# Design review of a minibinder for the Streptomyces lasso peptide biosynthesis B2 protein

The target is the lasso peptide biosynthesis B2 protein from Streptomyces.

Target sequence: MAERDTTDPAPPLLVRALAAAALAVAVPAHRLPLRRLVRTIQTLEGLPEANADFARQVHRAVLAVRPAWWGGRLACMEVSLATVIALGLCGRRAHWVLGARALPNEAHAWVQGQGYVLGLEENDPVRPWTAVLITPHHPHE

Starting binder sequence: SIFEELEESAKKPGSRPDLYLGVGYSYIYKKSPSESERKEALKRARDLYKETGDEDLIFLFNYPFN

The predicted pose of the binder on its target:
């Protein structure tokens, strides 16, 4: 798959280093029991939500430092977890999401917040993605 | 069948295919308008749990949807 953001400025070196560290954690962490992942990410609920520009920058940094053979949607769980971890290290939260869509039925992991969805193909109104699990979540929302 | 499509899509490299199967089965169970599809999704998830012992399946099916 071609590099989608080649026209954007490269993320700063410090952000790429943070993303690399987050990815190094996310690779083993994605194999943990789901309940542990969800509970750990839920502890971030008290942090302010990452704004869209910063969340996109961190996500791009994760994409830039990932192994080249992860092109496309390979390792979406590792990439999405790395993005959430990197934002958390900066004192910000974003929602980690597992979801699916119909026809064909498929499952995916991604990151979302106000004004951004990271790691999904959007703009398919015939086949919208539906979240099955979102963390952090707020039971009263 | 939608289950064959889901099971084939879950084979993508670098992922936890049993987790993605669980996500898909949970989606079908909670959203399909067909009672037979909902029952089949639950059956397949239950069979997968028996085969793997993966508590994530129970967690997913009990997780609040919406």
């Amino acid at each position: 798959m071609a590099e989608r953001d080649t026209t954007d400025p490269a993320p700063p070196l410090l952000v790429r280093a943070l993303a690399a560290a987050a990815l190094a954690v996310a690779v083993p962490a994605h194999r943990l029991p789901l309940r542990r992942l969800v509970r750990t990410i839920q502890t971030l609920e008290g942090l302010p939500e990452a704004n869209a520009d910063f969340a996109r920058q961190v996500h791009r940094a994760v994409l830039a430092v990932r192994p080249a053979w992860w092109g496309g949607r390979l390792a979406c769980m590792e990439v999405s977890l790395a993005t959430v971890i990197a934002l958390g290290l900066c004192g910000r939260r974003a929602h980690w999401v597992l979801g699916a869509r119909a026809l064909p039925n498929e499952a995916h992991a991604w990151v979302q917040g106000q004004g951004y969805v990271l790691g999904l193909e959007e703009n398919d109104p015939v086949r919208p993605w539906t979240a099955v699990l979102i963390t952090p979540h707020h039971p009263h929302e | 069948s939608i289950f064959e499509e889901l099971e084939e899509s879950a084979k993508k490299p670098g992922s936890r295919p049993d987790l993605y199967l669980g996500v898909g089965y949970s989606y079908i169970y909670k959203k399909s308008p067909s009672e037979s599809e909902r029952k089949e999704a639950l059956k397949r998830a239950r069979d997968l749990y028996k085969e793997t012992g993966d508590e994530d399946l129970i967690f997913l099916f009990n997780y609040p949807f919406n």

All structures and outcomes described here are computed predictions, and none has been checked by experiment.

## I2P

Binder I2, at the start of helix 1, only grazes target L103 and N105. Changing it to proline is predicted to improve binding greatly over the starting design. P2 rests against target N105, while binder E5 and Y20 gain hydrogen bonds to the target backbone at N105 and A107, respectively. Proline suits the first turn of a helix and may steady this end of the binder. The variant becomes the reference, the design on which further changes are made and judged.

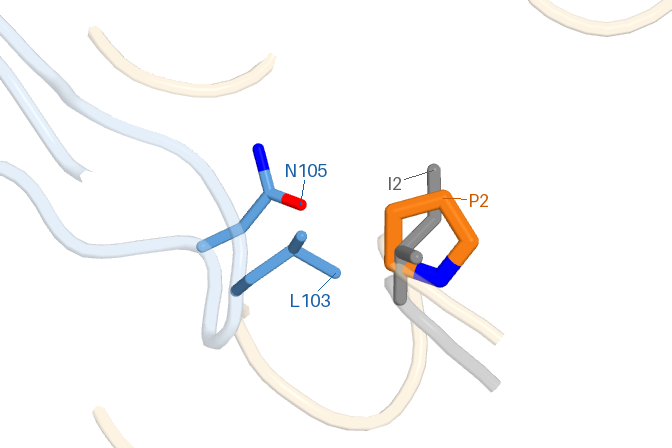
I2P beside target L103 and N105, with the old side chain in gray, the new one in orange and target residues in blue. Dashes in these pictures mark polar contacts in a single prediction; the discussion ignores those that don't recur across predictions.

## L19A

In helix 2, binder L19 lies against target M77. With alanine here, predicted binding is reduced, so leucine stays. A19 hardly reaches target L34 and M77, suggesting that a methyl group leaves this hydrophobic patch underfilled.

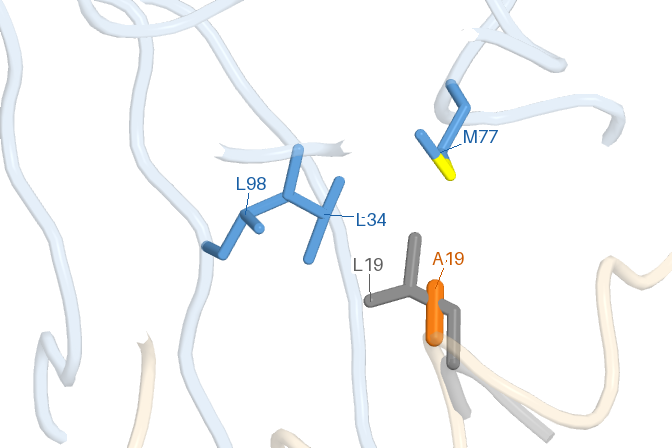
L19A with target L34, M77 and L98.

## P13F+S15D+Y27L

In the binder's first loop, P13 has no lasting target contact and S15 skims target H30, L74 and E78. Binder Y27, in helix 2, covers target A100, R101 and T130. The combination is predicted to be deleterious and is dropped.

F13 reaches target C76, and L27 keeps the tyrosine's partners while adding target V132. D15 forms a salt bridge with target R31 but also sits near target E78. Repulsion between the acids may contribute, although no change is isolated.

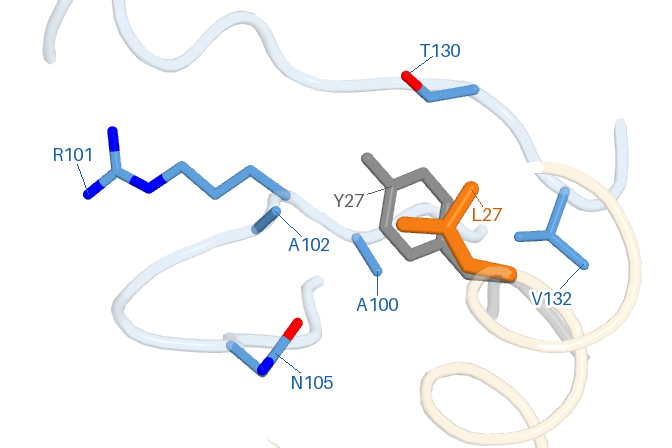
Y27L among target A100, R101, T130 and V132.

## L19Y

Tyrosine now replaces binder L19, the helix 2 residue against target M77. The change is predicted to impair binding severely and is not kept. Y19 touches target L34 and M77 and hydrogen-bonds to the backbone of target L32, but binder Y20 loses its bond to target A107, and binder P2 leaves target N105. The larger ring may shift the binder out of register. Together with the alanine result, this points to a site suited to a medium-sized aliphatic residue.

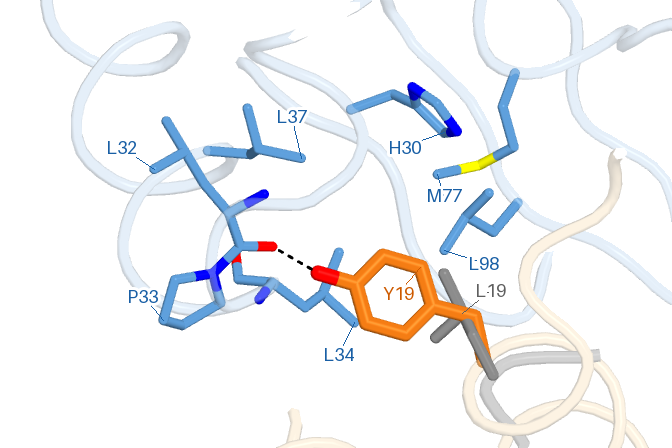
L19Y with target L32, L34, M77 and their neighbors.

## Y20T+F59W

Binder Y20, in helix 2, contacts target E106 and A107 and hydrogen-bonds to the A107 backbone. Binder F59, in helix 4, sits among target L34, R35, V38 and L133. Predicted binding is reduced for this pair, and the reference stands. W59 keeps the same partners, whereas T20 loses the hydrogen bond and scarcely reaches target A107. Shortening residue 20 is the more visible loss, but a cost from the bulkier tryptophan cannot be excluded.

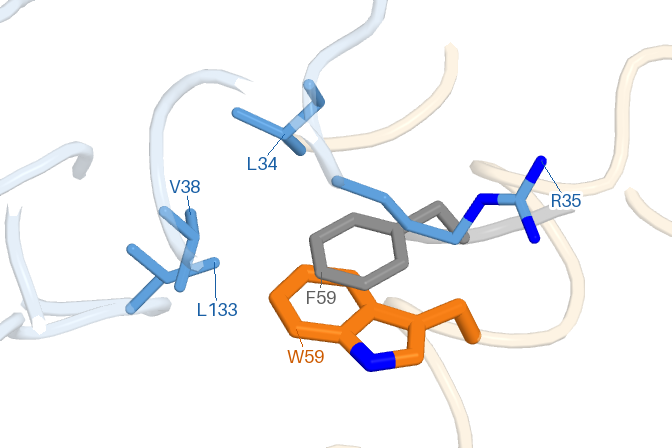
F59W among target L34, R35, V38 and L133.

## L60V

Binder L60, in helix 4, leans on target L34. Valine is predicted to be neutral, and the reference keeps leucine. V60 still meets target L34, so a smaller hydrophobic side chain appears sufficient.

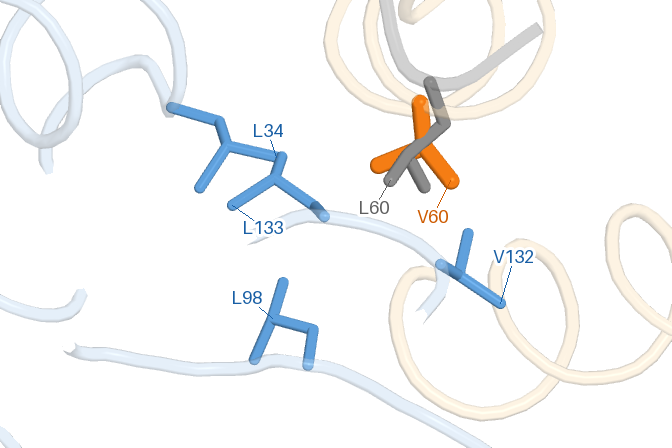
L60V with target L34, L98, V132 and L133.

## S15M

Binder loop residue S15 makes only glancing contact with target H30, L74 and E78. With methionine, predicted binding is essentially unchanged, and serine is retained. M15 reaches target C76, M77 and H108, but binder R16 loses its hydrogen bonds to the backbone of target H30 and L32. The added packing and the lost bonds may roughly cancel.

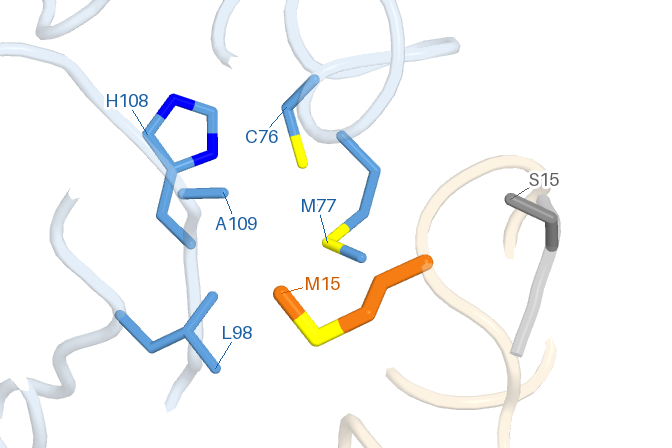
S15M near target C76, M77 and H108, with the old binder laid onto the new pose.

## S9A+D56A

Binder S9, in helix 1, brushes target R73. Binder D56, in helix 4, touches target P33 and L34 and hydrogen-bonds to the L34 backbone. The two alanines are predicted to impair binding and are discarded.

A9 has no stable contact. A56 touches target L34 and R35 without the hydrogen bond, and binder F59 loses contact with both. Aspartate is well suited to accepting a bond from an exposed backbone amide at the start of a target helix, so its removal is a plausible cause, though S9A may share the cost.

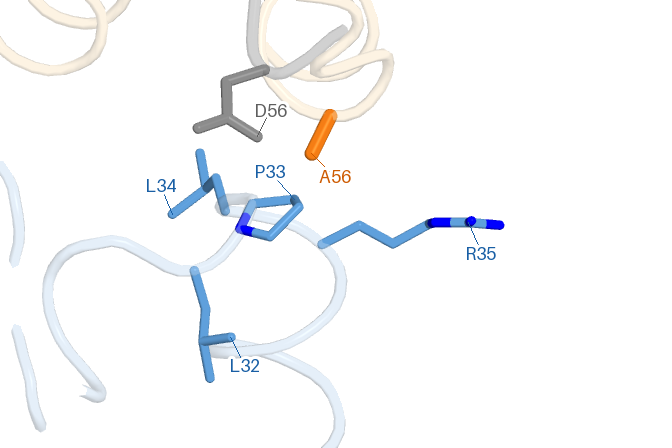
D56A beside target L32, P33, L34 and R35.

## K31H+E51K+L57I

Binder K31, in helix 2, touches target T130, while binder E51 in helix 3 and L57 in helix 4 make no sustained target contact. Together the changes are predicted to be beneficial, and all three enter the reference.

H31 still touches target T130, and K51 and I57 remain off the interface. Binder L6 gains contact with target E106, while binder V23 loses target V132. These contacts do not explain the gain.

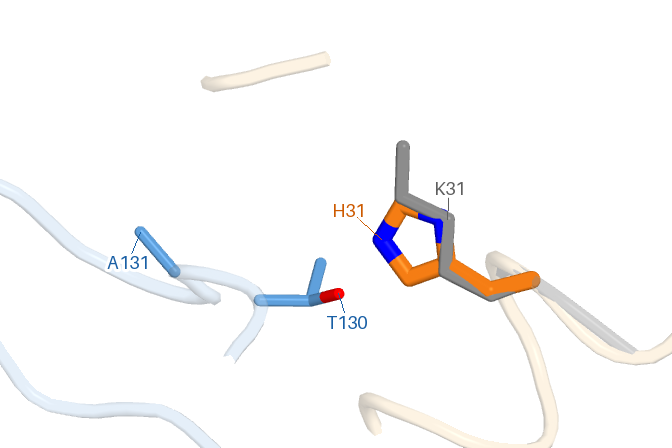
K31H next to target T130 and A131.

## E5L+Y20I+D56L

Binder E5, Y20 and D56, in helices 1, 2 and 4, hydrogen-bond to the target backbone at N105, A107 and L34, respectively. Making all three aliphatic is predicted to be strongly deleterious, and the variant is rejected. It cannot be placed reliably on the target, so its contacts are unknown. None of the new side chains can form hydrogen bonds, and the binder may have lost the anchors that orient it.

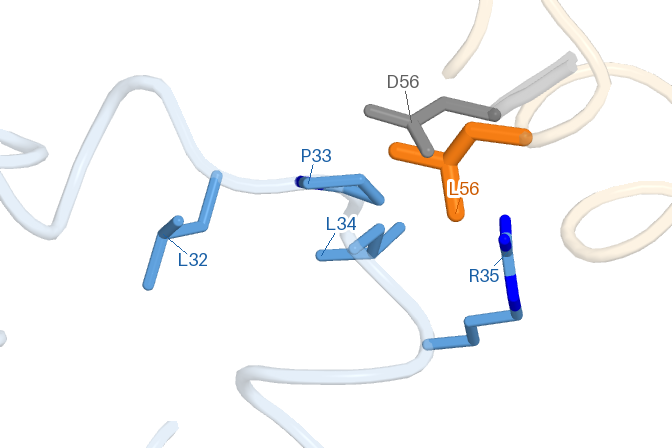
D56L near target P33, L34 and R35, with the variant laid onto the earlier design's pose.

## Y27F+P64K

Binder Y27, in helix 2, lies over target A100, R101 and T130, and P64, in the binder's C-terminal loop, just reaches target H137. Predicted binding is improved, making this variant the reference.

Both new residues keep their predecessors' contacts. Nearby, binder V23 regains target V132, and binder F65 gains target H137. The tyrosine hydroxyl appears dispensable, and replacing proline may let the tail settle closer, but neither change can be credited alone.

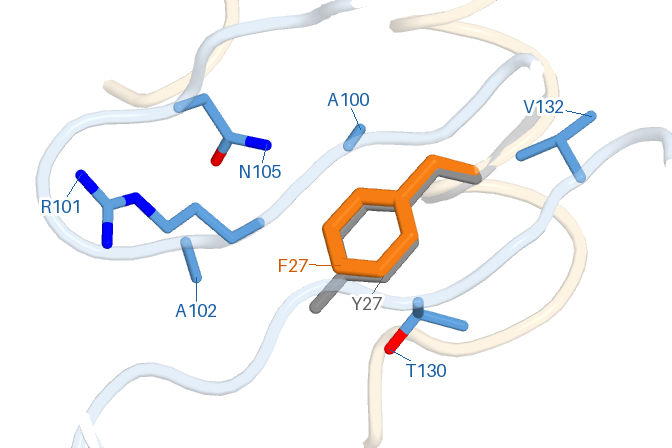
Y27F with target A100, R101, T130 and V132.

## H31K

This variant returns binder H31, which touches target T130 from helix 2, to lysine. The reversal is predicted to be neutral, and histidine stays. K31 makes the same contact. Position 31 therefore seems indifferent between the two, hinting that the earlier gain owes more to E51K or L57I, although the background has since changed.

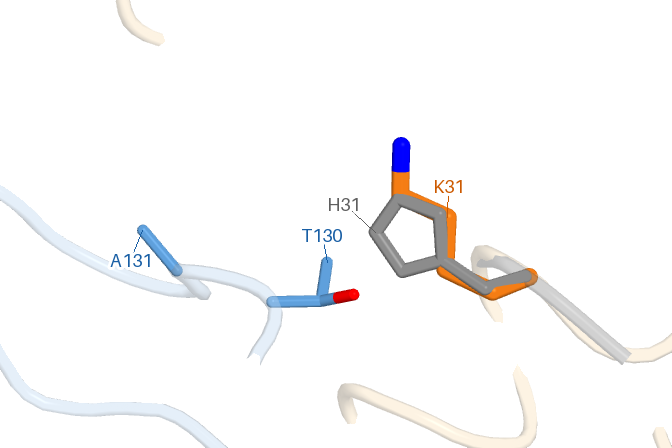
H31K beside target T130 and A131.

## R16Y+Y20N

Binder loop residue R16 rests on target H30 and hydrogen-bonds to the backbone of target H30 and L32. Binder Y20 contacts target E106 and bonds to the backbone of target A107. The pair is predicted to impair binding and is not adopted.

Y16 lies against target H30, A75 and M77 and hydrogen-bonds to target E78, while N20 still touches target A107. Neither keeps the original bonds to the backbone, and the new contacts apparently fail to compensate.

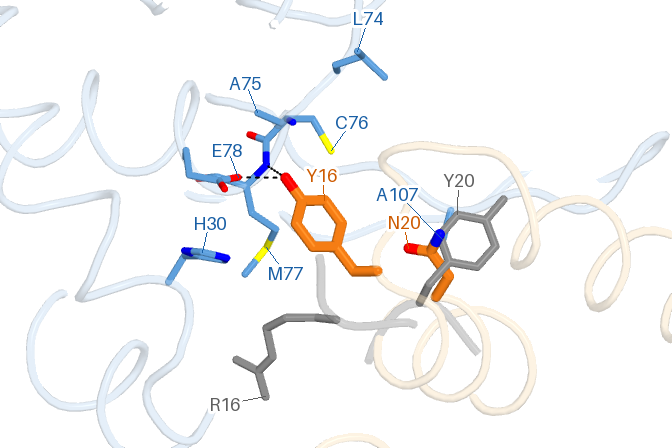
R16Y+Y20N with target H30, A75, M77, E78 and A107.

## S15L+F27W+Y63W

In the reference, binder S15 hydrogen-bonds to target H30, and binder F27 covers target A100, R101 and T130. Y63, in the binder's tail, touches target L133 and hydrogen-bonds to target H137 and the backbone of target I134. These larger replacements are predicted to be deleterious, leaving the reference in place.

L15 moves to target C76, M77, A107 and H108. W27 spreads onto target A102 and V132 and bonds to the backbone of target A100. W63 contacts target V38, L133 and H137 but lacks the tyrosine's hydrogen bonds. That loss may outweigh the broader packing, though the individual effects cannot be separated.

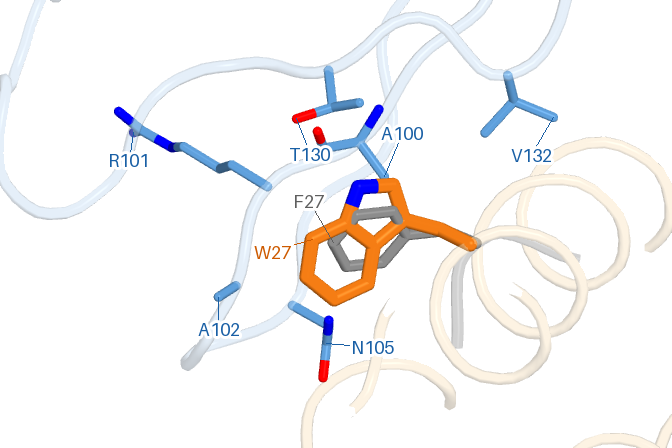
F27W among target A100, R101, A102, T130 and V132.

## P13V

P13, in the binder's first loop, lightly touches target R73. Valine is predicted to improve binding and joins the reference. V13 settles against target L74, binder G14 forms a backbone-to-backbone hydrogen bond with that same residue, and binder L19 regains target L34. Removing the proline ring probably frees the loop to fit the target while supplying a small hydrophobic contact.

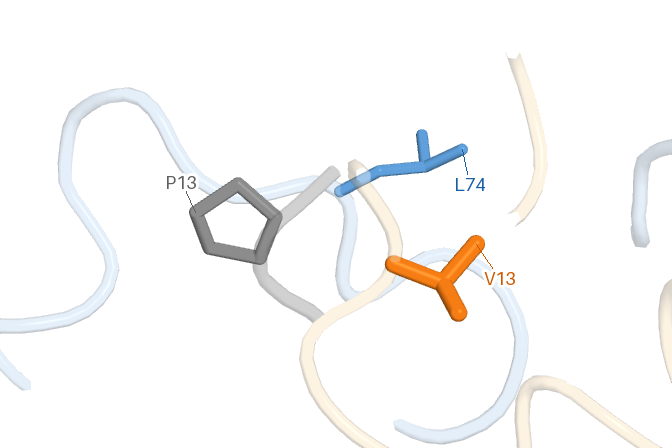
P13V beside target L74, with the old binder laid onto the new pose.

## D56N+F59H+N66E

In helix 4, binder D56 bonds to the backbone of target L34, and binder F59 nestles among target L34, R35, V38 and L133. The binder's terminal N66 touches target H140. Predicted binding is sharply reduced, and none of the changes is kept.

N56 preserves the backbone bond but loses target P33. H59 hydrogen-bonds to target R35 while giving up its hydrophobic partners, and E66 has no lasting contact. Uncovering that nonpolar patch is a likely cost, and removing the charge at position 56 may add to it.

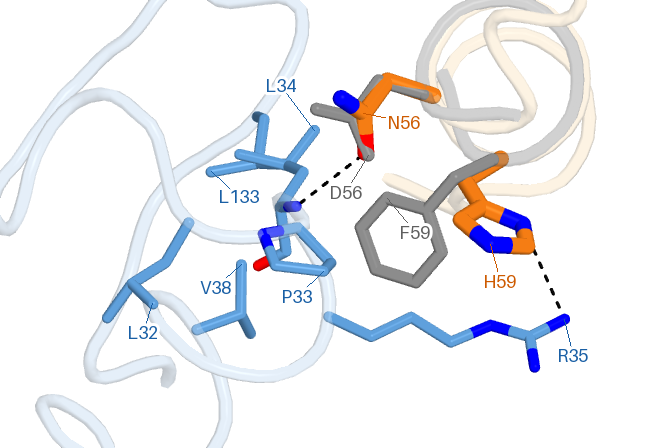
D56N+F59H with target P33, L34, R35, V38 and L133.

## L60E+F65Y

Binder L60 contacts target L34 and L133 from helix 4, while F65, in the binder's tail, lies along target A131 through I134 and touches target H137. The variant is predicted to impair binding greatly and is set aside.

E60 makes no stable contact, and Y65 retains only target V132 and L133. The binder's first loop also lets go of target L74. A carboxylate is probably a poor match for the target's leucines, and the added hydroxyl may also disturb the tail.

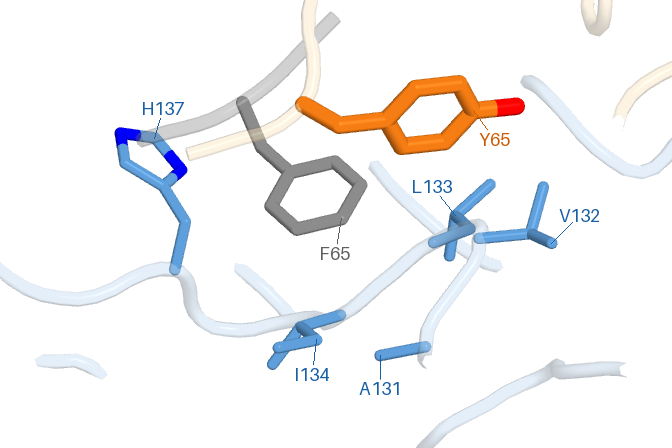
F65Y with target A131, V132, L133, I134 and H137.

## E5Y

Binder E5, in helix 1, rests on target P104 and N105 and hydrogen-bonds to the N105 backbone. Tyrosine leaves predicted binding about the same, so glutamate remains. Y5 keeps only target P104, while binder I28 picks up target N105. The glutamate's hydrogen bond thus seems replaceable, which points toward positions 20 and 56 as the larger liabilities in E5L+Y20I+D56L.

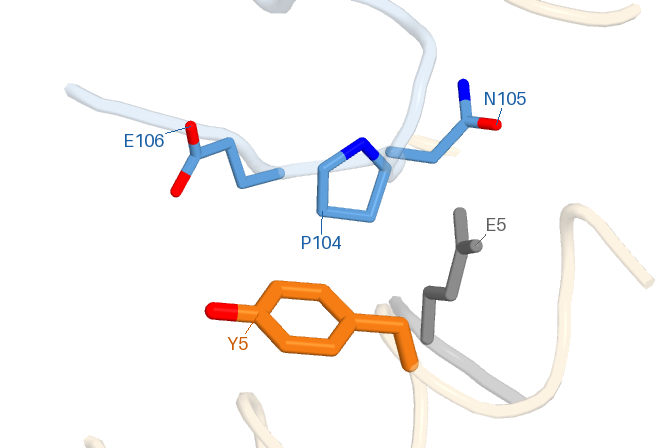
E5Y beside target P104, N105 and E106.

## F65M

Here binder F65, which spans target A131 through I134 and reaches target H137, becomes methionine. The change is predicted to be neutral and is not carried forward. M65 keeps the strand contacts and loses only target H137, suggesting that hydrophobic coverage matters more here than an aromatic ring.

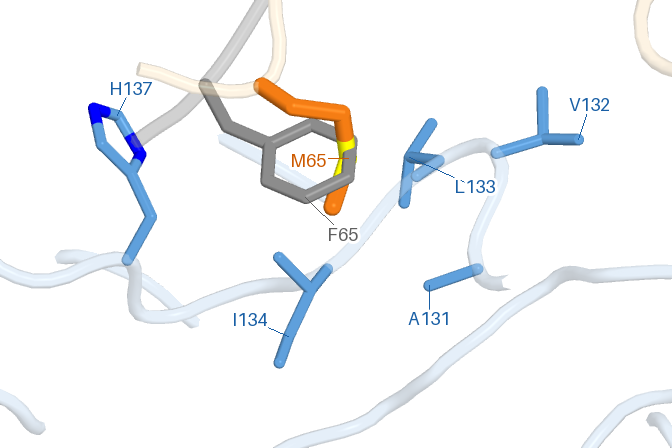
F65M with target A131, V132, L133, I134 and H137.

## The final design

The best design overall is the reference established by P13V. It carries I2P+P13V+Y27F+K31H+E51K+L57I+P64K, its interface is modelled with confidence, and its predicted binding is greatly improved over the start.

Final binder sequence: SPFEELEESAKKVGSRPDLYLGVGYSFIYKHSPSESERKEALKRARDLYKKTGDEDIIFLFNYKFN

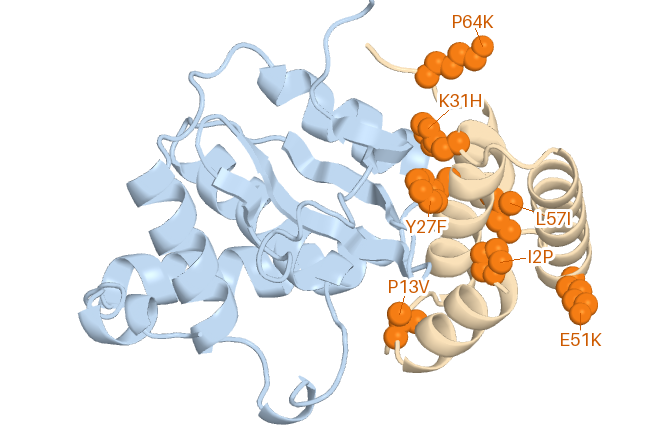
The whole final complex, with the target in pale blue, the binder in pale orange and the side chains that differ from the start as orange spheres.

## What this target wants from a binder

The predictions favor closely fitted hydrophobic side chains over target L34, V38, M77 and the neighboring strands. On the binder, this means leucine at 19, phenylalanine at 27 and 59, leucine or valine at 60, and phenylalanine or methionine at 65. Binder V23 also sits in this core but is never varied.

Around the core, they favor side chains that hydrogen-bond to the target backbone: binder R16 to target H30 and L32, binder Y20 to target A107, binder D56 to target L34, and binder Y63 to target I134. The evidence for each comes from combined changes. The clearest individual gains come from proline at binder position 2, against target N105, and valine at 13, against target L74. Binder positions 5, 15 and 31 each tolerate at least one alternative.

The predictions argue against shrinking or enlarging binder residue 19, putting polar or charged groups at 59 and 60, and trading the main backbone anchors for extra bulk. Added contacts alone are an unreliable guide, since they can come with the loss of existing ones elsewhere in the interface.